Antibody binder against a Thermoprotei lipoyl-bearing domain: mutation rounds

The site is chemically mixed: basic side chains stand beside greasy patches, with a few acids close by. A binder therefore has to offer negative charge, nonpolar surface and hydrogen bonds, each in the right place. The target is the dihydrolipoamide acyltransferase component of the pyruvate/2-oxoglutarate dehydrogenase complex from Thermoprotei, possibly one domain of it.

Target: MIIQVPNSWDFNKFGYGIVADWYKKEGESVKEGEIICLIMVSKVRVEVKSNQSGKLVKIIANKGTKVKPGDALAEIE

Starting antibody Fv, heavy chain (HC) then light chain (LC): VH: EVQLVESGGGLVQPGGSLRLSCAASGFNINEADIHWVRQAPGKGLEWVAKIHPGVGKTYYADSVKGRFTISADTSKNTAYLQMNSLRAEDTAVYYCSRDALTADNELESYWGQGTLVTVSS VL: DIQMTQSPSSLSASVGDRVTITCRASQDILDFLAWYQQKPGKAPKLLIYSASTLLSGVPSRFSGSRSGTDFTLTISSLQPEDFATYYCQQDYNFEPETFGQGTKVEIK

Predicted complex (target, then binder):
Amino acid sequence: MIIQVPNSWDFNKFGYGIVADWYKKEGESVKEGEIICLIMVSKVRVEVKSNQSGKLVKIIANKGTKVKPGDALAEIE
Amino acid sequence: EVQLVESGGGLVQPGGSLRLSCAASGFNINEADIHWVRQAPGKGLEWVAKIHPGVGKTYYADSVKGRFTISADTSKNTAYLQMNSLRAEDTAVYYCSRDALTADNELESYWGQGTLVTVSS
Amino acid sequence: DIQMTQSPSSLSASVGDRVTITCRASQDILDFLAWYQQKPGKAPKLLIYSASTLLSGVPSRFSGSRSGTDFTLTISSLQPEDFATYYCQQDYNFEPETFGQGTKVEIK
Repeated sequence: MIIQVPNSWDFNKFGYGIVADWYKKEGESVKEGEIICLIMVSKVRVEVKSNQSGKLVKIIANKGTKVKPGDALAEIE
Repeated sequence: EVQLVESGGGLVQPGGSLRLSCAASGFNINEADIHWVRQAPGKGLEWVAKIHPGVGKTYYADSVKGRFTISADTSKNTAYLQMNSLRAEDTAVYYCSRDALTADNELESYWGQGTLVTVSS
Repeated sequence: DIQMTQSPSSLSASVGDRVTITCRASQDILDFLAWYQQKPGKAPKLLIYSASTLLSGVPSRFSGSRSGTDFTLTISSLQPEDFATYYCQQDYNFEPETFGQGTKVEIK
């Protein structure tokens, strides 16, 4: 299952976000609703929550990666 | 109606401490970045610190790191700046401000009126 | 730290003039740049975020643009209420975020 950048900001107004921090590492368990990373959009922060419980098996968008809504962030099993 | 009201400024001797408050109304501070920005008399703006109360992350300018602590009490809807080991160069008007998205994904940005901190013998 | 070099430090202009203020970042900051207006004795007011997006309620005579690491605030026809000091701010690096030195726009 792929965790995507949430549709939490208007790309036309704000542009790209930057992955600011990861709170989980590959191999760690995550719970549904748990904040797993933070995306910086100009002037605001966007919390990315897991939509399911499982194991974080791959970080696709590492800290510093430029992202937009819908982009792949991570893979959970 | 969104408001931010700073308080706690005053005259303090070098080496002293002050705690500034930023009381918010009209929004939940858990939903916003809260910043402290200062301006020395006759000088430009200097960013000091920020907190996102929702995740508890804090960030500081190098000039205050280790001396100042930003915090928030979401039950009181108030952010704080604890200032220790104050120096003359910390003399400034201290503003708090917030940036947040509305439910319609529009940016809102509000600033308080500022509170003066004077560090002088 | 990301340095924001703002120019000019001051300018004199008349009502109706086109005013251009520039800000150069010491590294790539994408569109993570804001422009603020400040009048004496008042808190700063956000005008533009994400380099070119006007905050709601800001007059359309204000515009922002980016070319690489060079950012420009333009006031197409200066009004009496526009005499103020303007600051750019980067928020790409969040520790610290940094302001430019400011540009004072004065009446001629």

Residues are numbered sequentially along each chain shown. On the target, K13, K43, R45 and K66 supply positive charge, D10, D21 and E47 negative charge, and F14, I18, L38, M40 and V44 much of the nonpolar surface. Each round was compared with the baseline, meaning the best design so far. Structures and binding effects alike were computed, not measured, and could be wrong.

1. Round 1 combined LC Y49→R and LC Q89→E. Y49, a framework residue beside CDR-L2, lay against target F14 and K43; Q89, in CDR-L3, hydrogen-bonded to K43. Bottom line on Y49→R with Q89→E: poorer predicted binding, so the baseline stayed. R49 kept F14 and gained a hydrogen bond to S42 but lost K43, while E89 formed a salt bridge with K43. LC F32 also lost M40 and V41. Placing a positive arginine near K43 may have cost more than the new salt bridge returned, though the pair was not separated.

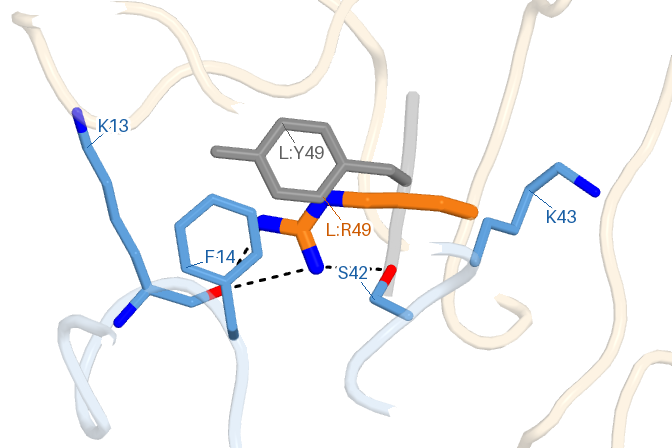
LC Y49→R near target K13, F14, S42 and K43, with the old side chain in gray, the new one in orange and the target's residues in blue. In every panel, a dashed line is a polar contact in that particular model; the text follows the consensus of the predictions, so the two can differ.

2. Round 2 combined HC G54→S in CDR-H2 and HC N105→G in CDR-H3. G54 sat at the edge of target E47, and N105 lay near N7, S8, W9, D10 and F14 without a firm contact. Together, G54→S and N105→G seemed to enhance predicted affinity, and both entered the baseline. S54 hydrogen-bonded to E47, and G105 paired backbone to backbone with D10. HC L101 now also reached S8 and W9, and HC E106 lay against K13. Serine's hydroxyl offers polarity that glycine lacks, a plausible part of the gain, but neither mutation was tested alone.

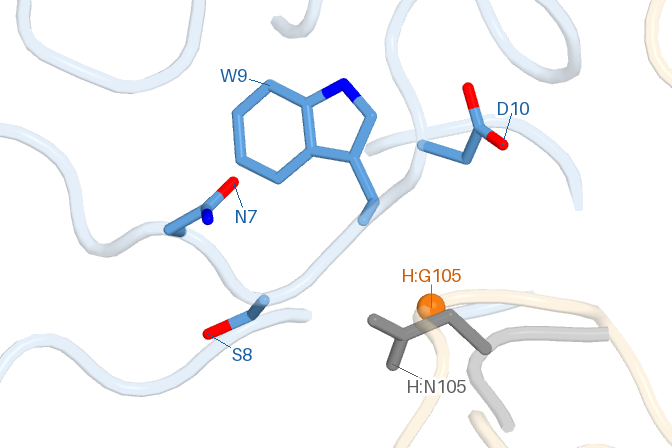
HC N105→G near target N7, S8, W9 and D10.

3. Round 3 combined HC I34→V in CDR-H1, HC A100→R in CDR-H3 and LC D91→G in CDR-L3. I34 had no steady target contact and A100 only skirted V44. D91 did far more: it contacted S42 and K43, hydrogen-bonded to S42 and to the backbone of K43, and formed a salt bridge with K43. The trio is worth noting because it was predicted to impair binding to the target badly; the baseline was unchanged. G91 was left merely near M40 and S42, R100 gained nothing firm, and the G105 pairing with D10 disappeared. Loss of the negative charge facing K43 is a likely contributor.

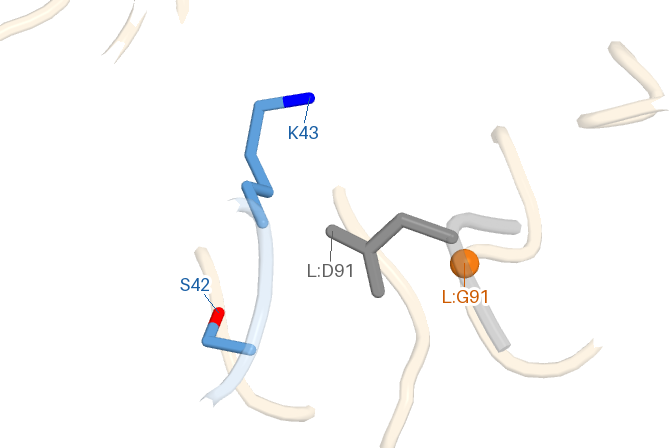
LC D91→G near target S42 and K43.

4. Round 4 combined HC H52→F in CDR-H2, HC D104→N in CDR-H3 and LC T53→N in CDR-L2. H52 contacted L38, R45 and E47, with a hydrogen bond to E47; D104 was only near D10. The T53 side chain hydrogen-bonded to the backbone of K13 and rested against that residue. For the binder in complex with the target, this triple variant was predicted to be an affinity-reducing change, and it was not carried forward. F52 kept L38 and R45 but lost E47, while N53 was only close to K13 and F14. L101 lost S8 and W9, and G105 lost D10. The weakened contact with K13 may have contributed, but the mutations cannot be ranked.

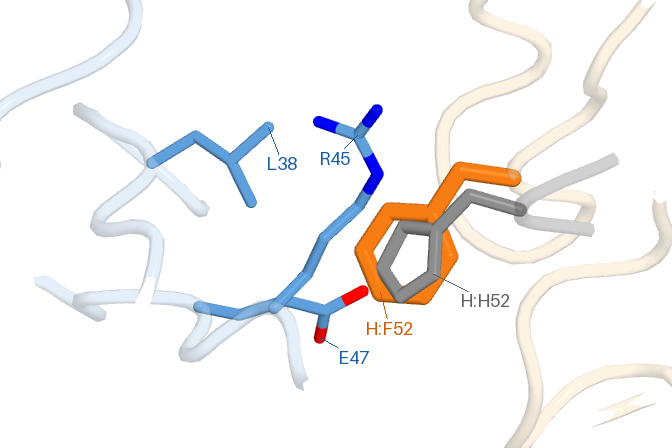
HC H52→F near target L38, R45 and E47.

5. Round 5 again used HC H52→F and HC D104→N, now with HC S109→T in CDR-H3 and LC L30→D in CDR-L1. H52 and D104 had the same contacts as before round 4, S109 had none that were steady, and L30 lay against I18. Computed four-mutation variant vs. the baseline: outcome positive for binding, and all four were carried forward. D30 formed a salt bridge with K66, an opposite-charge pairing that may have helped. F52 rested on R45 alone, N104 stayed marginal and T109 touched nothing steadily. LC N93 reached M40 and LC F94 reached L38, although E106 now sat close to like-charged D10.

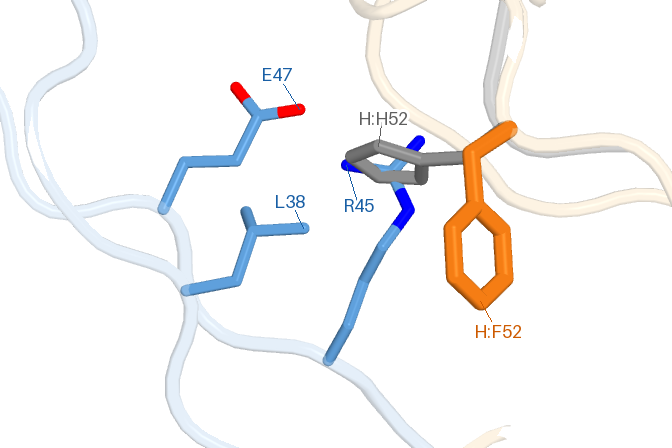
HC H52→F near target L38, R45 and E47, in the round 5 combination.

6. Round 6 combined LC N93→G and LC F94→Y, neighbors in CDR-L3. N93 touched M40; F94 covered A20, L38, M40 and R45. Bottom line on N93→G with F94→Y: predicted binding essentially unaffected, and the baseline was kept. G93 was only near M40, while Y94 contacted I18 and A20. Elsewhere, HC F52 regained L38 and E106 formed a salt bridge with K13. Keeping an aromatic ring at position 94 may have limited the damage.

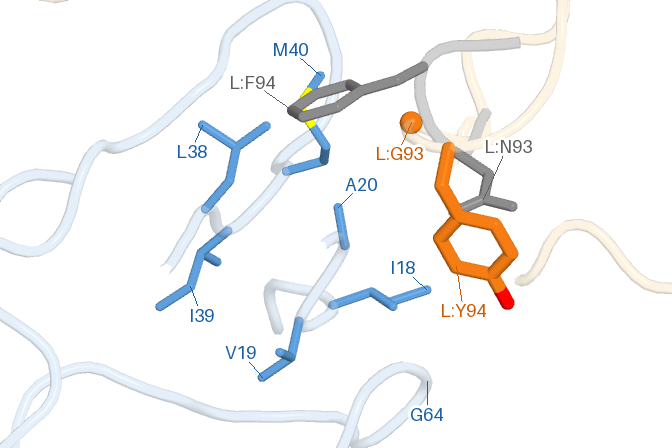
LC N93→G and F94→Y near target I18, V19, A20, L38, I39, M40 and G64.

7. Round 7 combined HC D33→A in CDR-H1 with LC D31→G in CDR-L1, LC Y49→N and LC D91→G. D33 was near K43 and R45, D31 was near S42, and Y49 rested on K13 and F14. D91 contacted S42 and K43 and hydrogen-bonded to S42 and to the backbone of K43. The four mutations together seemed to diminish predicted affinity severely, and the baseline stood. The model could not place the variant dependably, so its new contacts cannot be read. Removing acidic side chains near K43 is one possible reason, but four simultaneous changes leave the cause open.

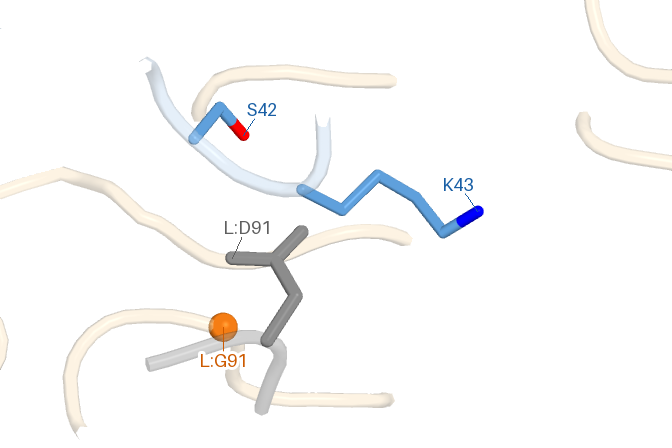
LC D91→G near target S42 and K43, in the round 7 combination.

8. Round 8 combined HC A100→R and HC A103→S, both in CDR-H3, with LC D91→G. A100 was at the fringe of V44, A103 had no steady contact, and D91 held S42 and K43 as before. This combination is worth remembering because it was predicted to impair binding to the target strongly; it was dropped. G91 was only near S42, and the new R100 and S103 added no firm contact. G105 lost D10 and E106 lost K13, despite new contacts from D33 to the backbone of R45 and from F52 to L38 and M40. The missing acid beside K43 is again a likely cost.

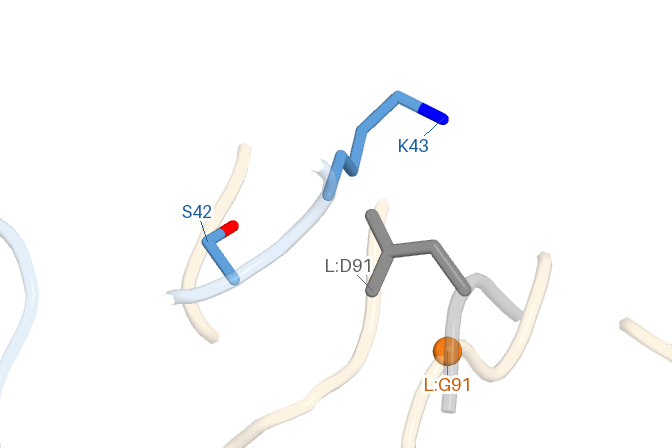
LC D91→G near target S42 and K43, in the round 8 combination.

9. Round 9 combined HC A100→L and HC L101→Q in CDR-H3. A100 was near V44, while L101 filled a largely nonpolar area formed by S8, W9, F14 and V44. For the binder in complex with the target, the A100→L and L101→Q variant was predicted to be a strongly affinity-reducing change, leaving the baseline in place. The binder shifted on the target. Q101 retained only V44, L100 found no steady partner, and HC D99 lost its salt bridge with K43. Polar glutamine probably suits the greasy patch less well than leucine, although the shift affected other contacts too.

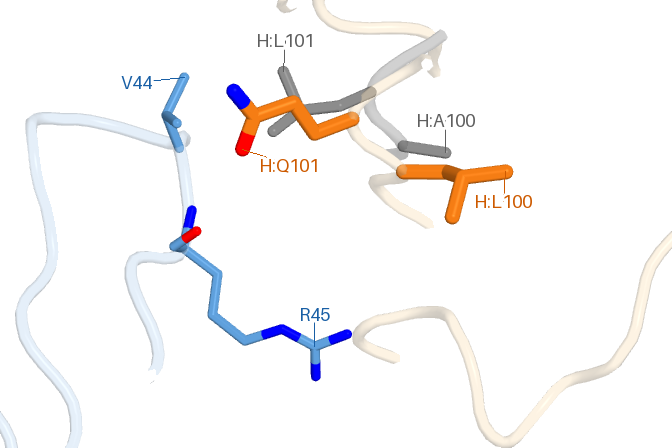
HC A100→L and L101→Q near target V44 and R45, with the old binder laid onto the new pose.

10. Round 10 combined HC F52→W and LC D91→Y. F52 rested on R45; D91 contacted S42 and K43 and hydrogen-bonded to S42 and to K43's backbone. Computed F52→W with D91→Y vs. the baseline: outcome strongly negative for binding, with neither mutation kept. W52 covered L38 and R45, and Y91 still lay against S42 and K43, but D91's hydrogen bonds were gone. L101 lost S8 and W9, and G105 lost D10. Tyrosine supplies surface but no negative charge for K43, which may explain part of the loss.

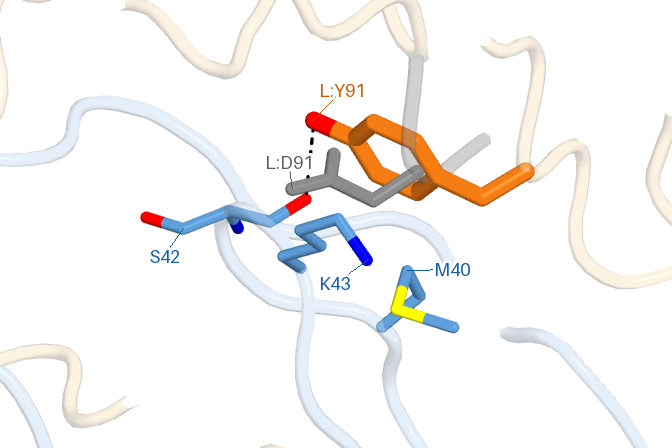
LC D91→Y near target M40, S42 and K43.

11. Round 11 combined HC E31→D in CDR-H1, LC D31→N in CDR-L1 and LC P96→Q in CDR-L3. E31 and P96 had no steady target contacts, and LC D31 was only near S42. Bottom line on the trio: improved predicted binding, and all three joined the baseline. The N31 side chain hydrogen-bonded to the backbone of F14, while HC D31 and Q96 still made no steady contact. HC D33 gained a hydrogen bond to the backbone of R45, and F52 regained L38. N31's polar amide may have helped through F14, but the other mutations were not isolated.

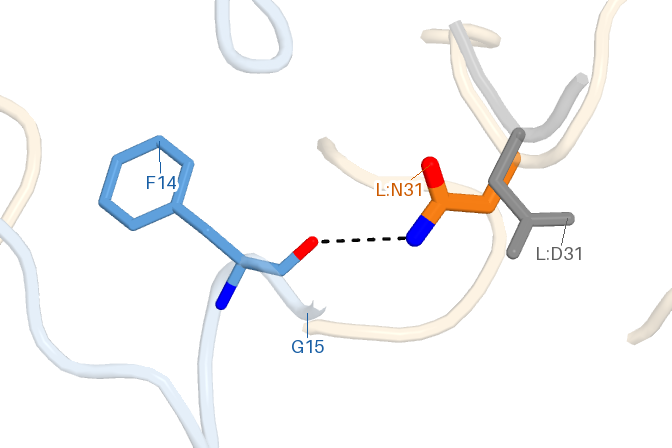
LC D31→N near target F14 and G15.

12. Round 12 combined HC N30→Y in CDR-H1 with LC N31→L and LC F32→I in CDR-L1. N30's backbone hydrogen-bonded to R45, N31's side chain held the backbone of F14, and F32 covered I18, M40, V41 and S42. The trio seemed to diminish predicted affinity, so the baseline was retained. Y30 was only near R45, L31 had no steady contact, and I32 kept S42 alone. Leucine's nonpolar side chain cannot replace N31's hydrogen bond, a plausible contributor alongside the lost coverage from F32.

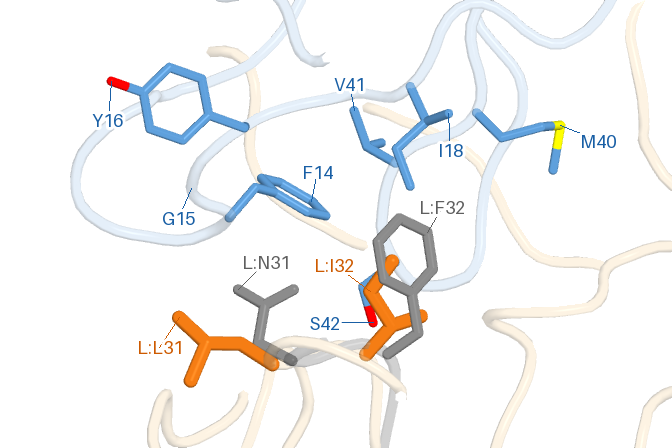
LC N31→L and F32→I near target F14, G15, Y16, I18, M40, V41 and S42.

13. Round 13 combined HC F52→D, LC F32→L and LC F94→W. F52 covered L38, M40 and R45; F32 covered I18, M40, V41 and S42; F94 rested on A20 and M40. This combination deserves attention because it was predicted to impair binding to the target greatly; none of it was carried forward. D52 formed a salt bridge with R45 but sat near like-charged E47 and lost L38 and M40. L32 kept only S42, whereas W94 held A20 and M40 and added I18. The exchange of nonpolar surface for charge at position 52 probably hurt.

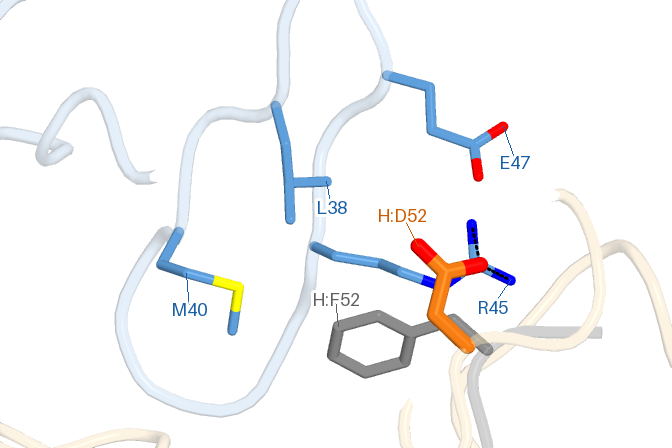
HC F52→D near target L38, M40, R45 and E47.

14. Round 14 combined HC F52→L and HC P53→L in CDR-H2 with LC N31→E and LC T53→N. F52 covered L38, M40 and R45, while P53 was only near R45. N31 hydrogen-bonded to F14's backbone, and T53 did so to K13's while touching that residue. For the binder in complex with the target, this four-mutation variant was predicted to be a strongly affinity-reducing change; the baseline held. L52 kept only R45, L53 remained marginal and E31 had no steady contact. N53, however, preserved both K13 contacts. Leucine's smaller, non-aromatic side chain may explain the lost coverage at position 52.

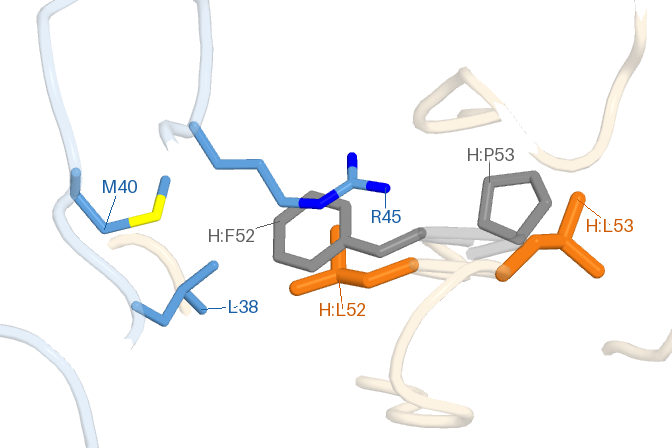
HC F52→L and P53→L near target L38, M40 and R45.

15. Round 15 combined HC G105→V and LC Q89→W. G105 paired backbone to backbone with D10, and Q89 hydrogen-bonded to K43. Computed G105→V with Q89→W vs. the baseline: outcome strongly negative for binding, and the baseline remained. V105 was merely near K13 and W89 merely near K43. L101 lost W9 and F14, although HC K57 gained a salt bridge with D21. Valine's added bulk may have disturbed the loop, but the tryptophan change could also have contributed.

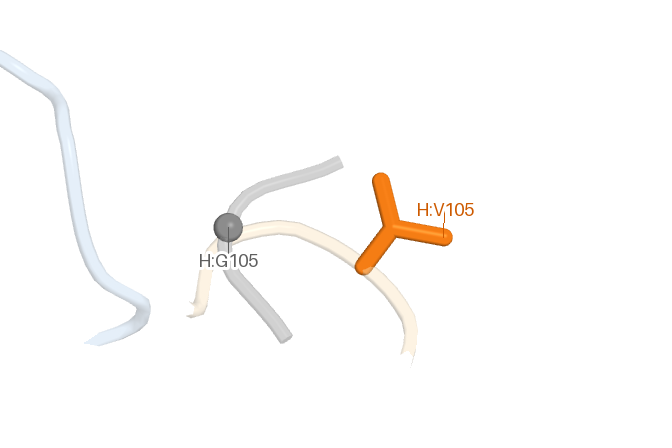
HC G105→V with the old binder laid onto the new pose, where no target residue is close enough to be drawn.

16. Round 16 combined HC P53→F, HC G105→T and LC F94→L. P53 was near R45, G105 paired with D10's backbone, and F94 rested on A20 and M40. Bottom line on the trio: much poorer predicted binding, and it was not adopted. The binder shifted: F53 and T105 had no steady contacts, while L94 held A20 and M40 and added I18. HC A32 and D33 lost their hydrogen bonds to R45, and F52 lost that residue too. Added side-chain bulk at position 105 is a possible cause, but not an isolated one.

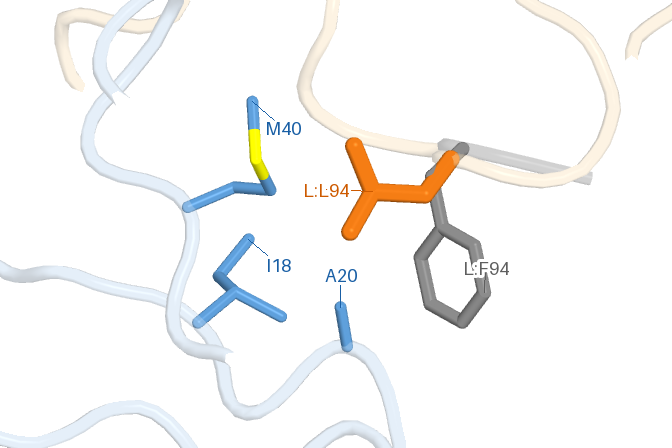
LC F94→L near target I18, A20 and M40, with the old binder laid onto the new pose.

The best design overall was the round 11 baseline, predicted to bind far better than the start. It carried HC E31→D, H52→F, G54→S, D104→N, N105→G and S109→T, plus LC L30→D, D31→N and P96→Q.

Final design: VH: EVQLVESGGGLVQPGGSLRLSCAASGFNINDADIHWVRQAPGKGLEWVAKIFPSVGKTYYADSVKGRFTISADTSKNTAYLQMNSLRAEDTAVYYCSRDALTANGELETYWGQGTLVTVSS VL: DIQMTQSPSSLSASVGDRVTITCRASQDIDNFLAWYQQKPGKAPKLLIYSASTLLSGVPSRFSGSRSGTDFTLTISSLQPEDFATYYCQQDYNFEQETFGQGTKVEIK

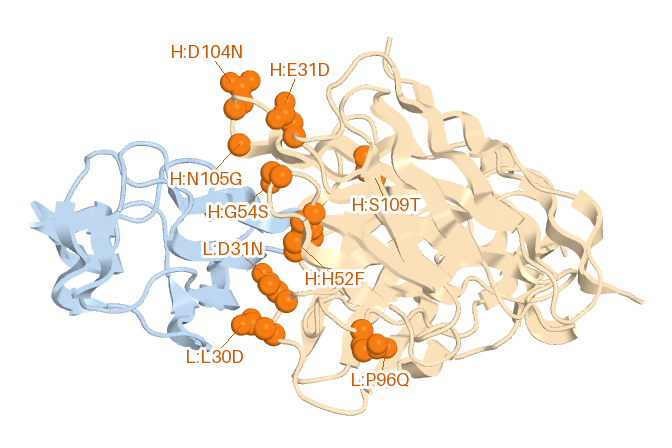
The whole final complex, with the target in pale blue, the binder in pale orange and the side chains that differ from the start as orange spheres.

What this target wants, as far as the predictions go, is negative charge and hydrogen bonding around K43. They favor keeping LC D91: glycine and tyrosine there appeared only in much weaker combinations. HC D99 adds a salt bridge to K43, and LC D30 makes one with K66. LC Q89 and Y49 also look worth keeping, since each replacement tried came with a loss, though never alone.

The nonpolar surface favors leucine at HC 101 and aromatic rings at HC F52 and LC F32. At HC 52, tryptophan, aspartate and leucine all came in losing combinations, so an aromatic ring alone is no guarantee. LC 94 seems more tolerant: tyrosine was neutral alongside N93→G, and the losses with tryptophan or leucine came with other changes. Small, flexible glycine is favored at HC 105, where it can meet D10. LC N31 is favored for its hydrogen bond to F14's backbone; LC T53 does the same for K13, but asparagine's effect there is unresolved.

The main things to avoid are removing the acid that faces K43, putting a polar side chain in place of HC L101, and adding bulk at HC 105. New salt bridges did not reliably rescue a variant that lost contacts elsewhere. Because the mutations came in groups, these are preferences to test singly, not settled rules.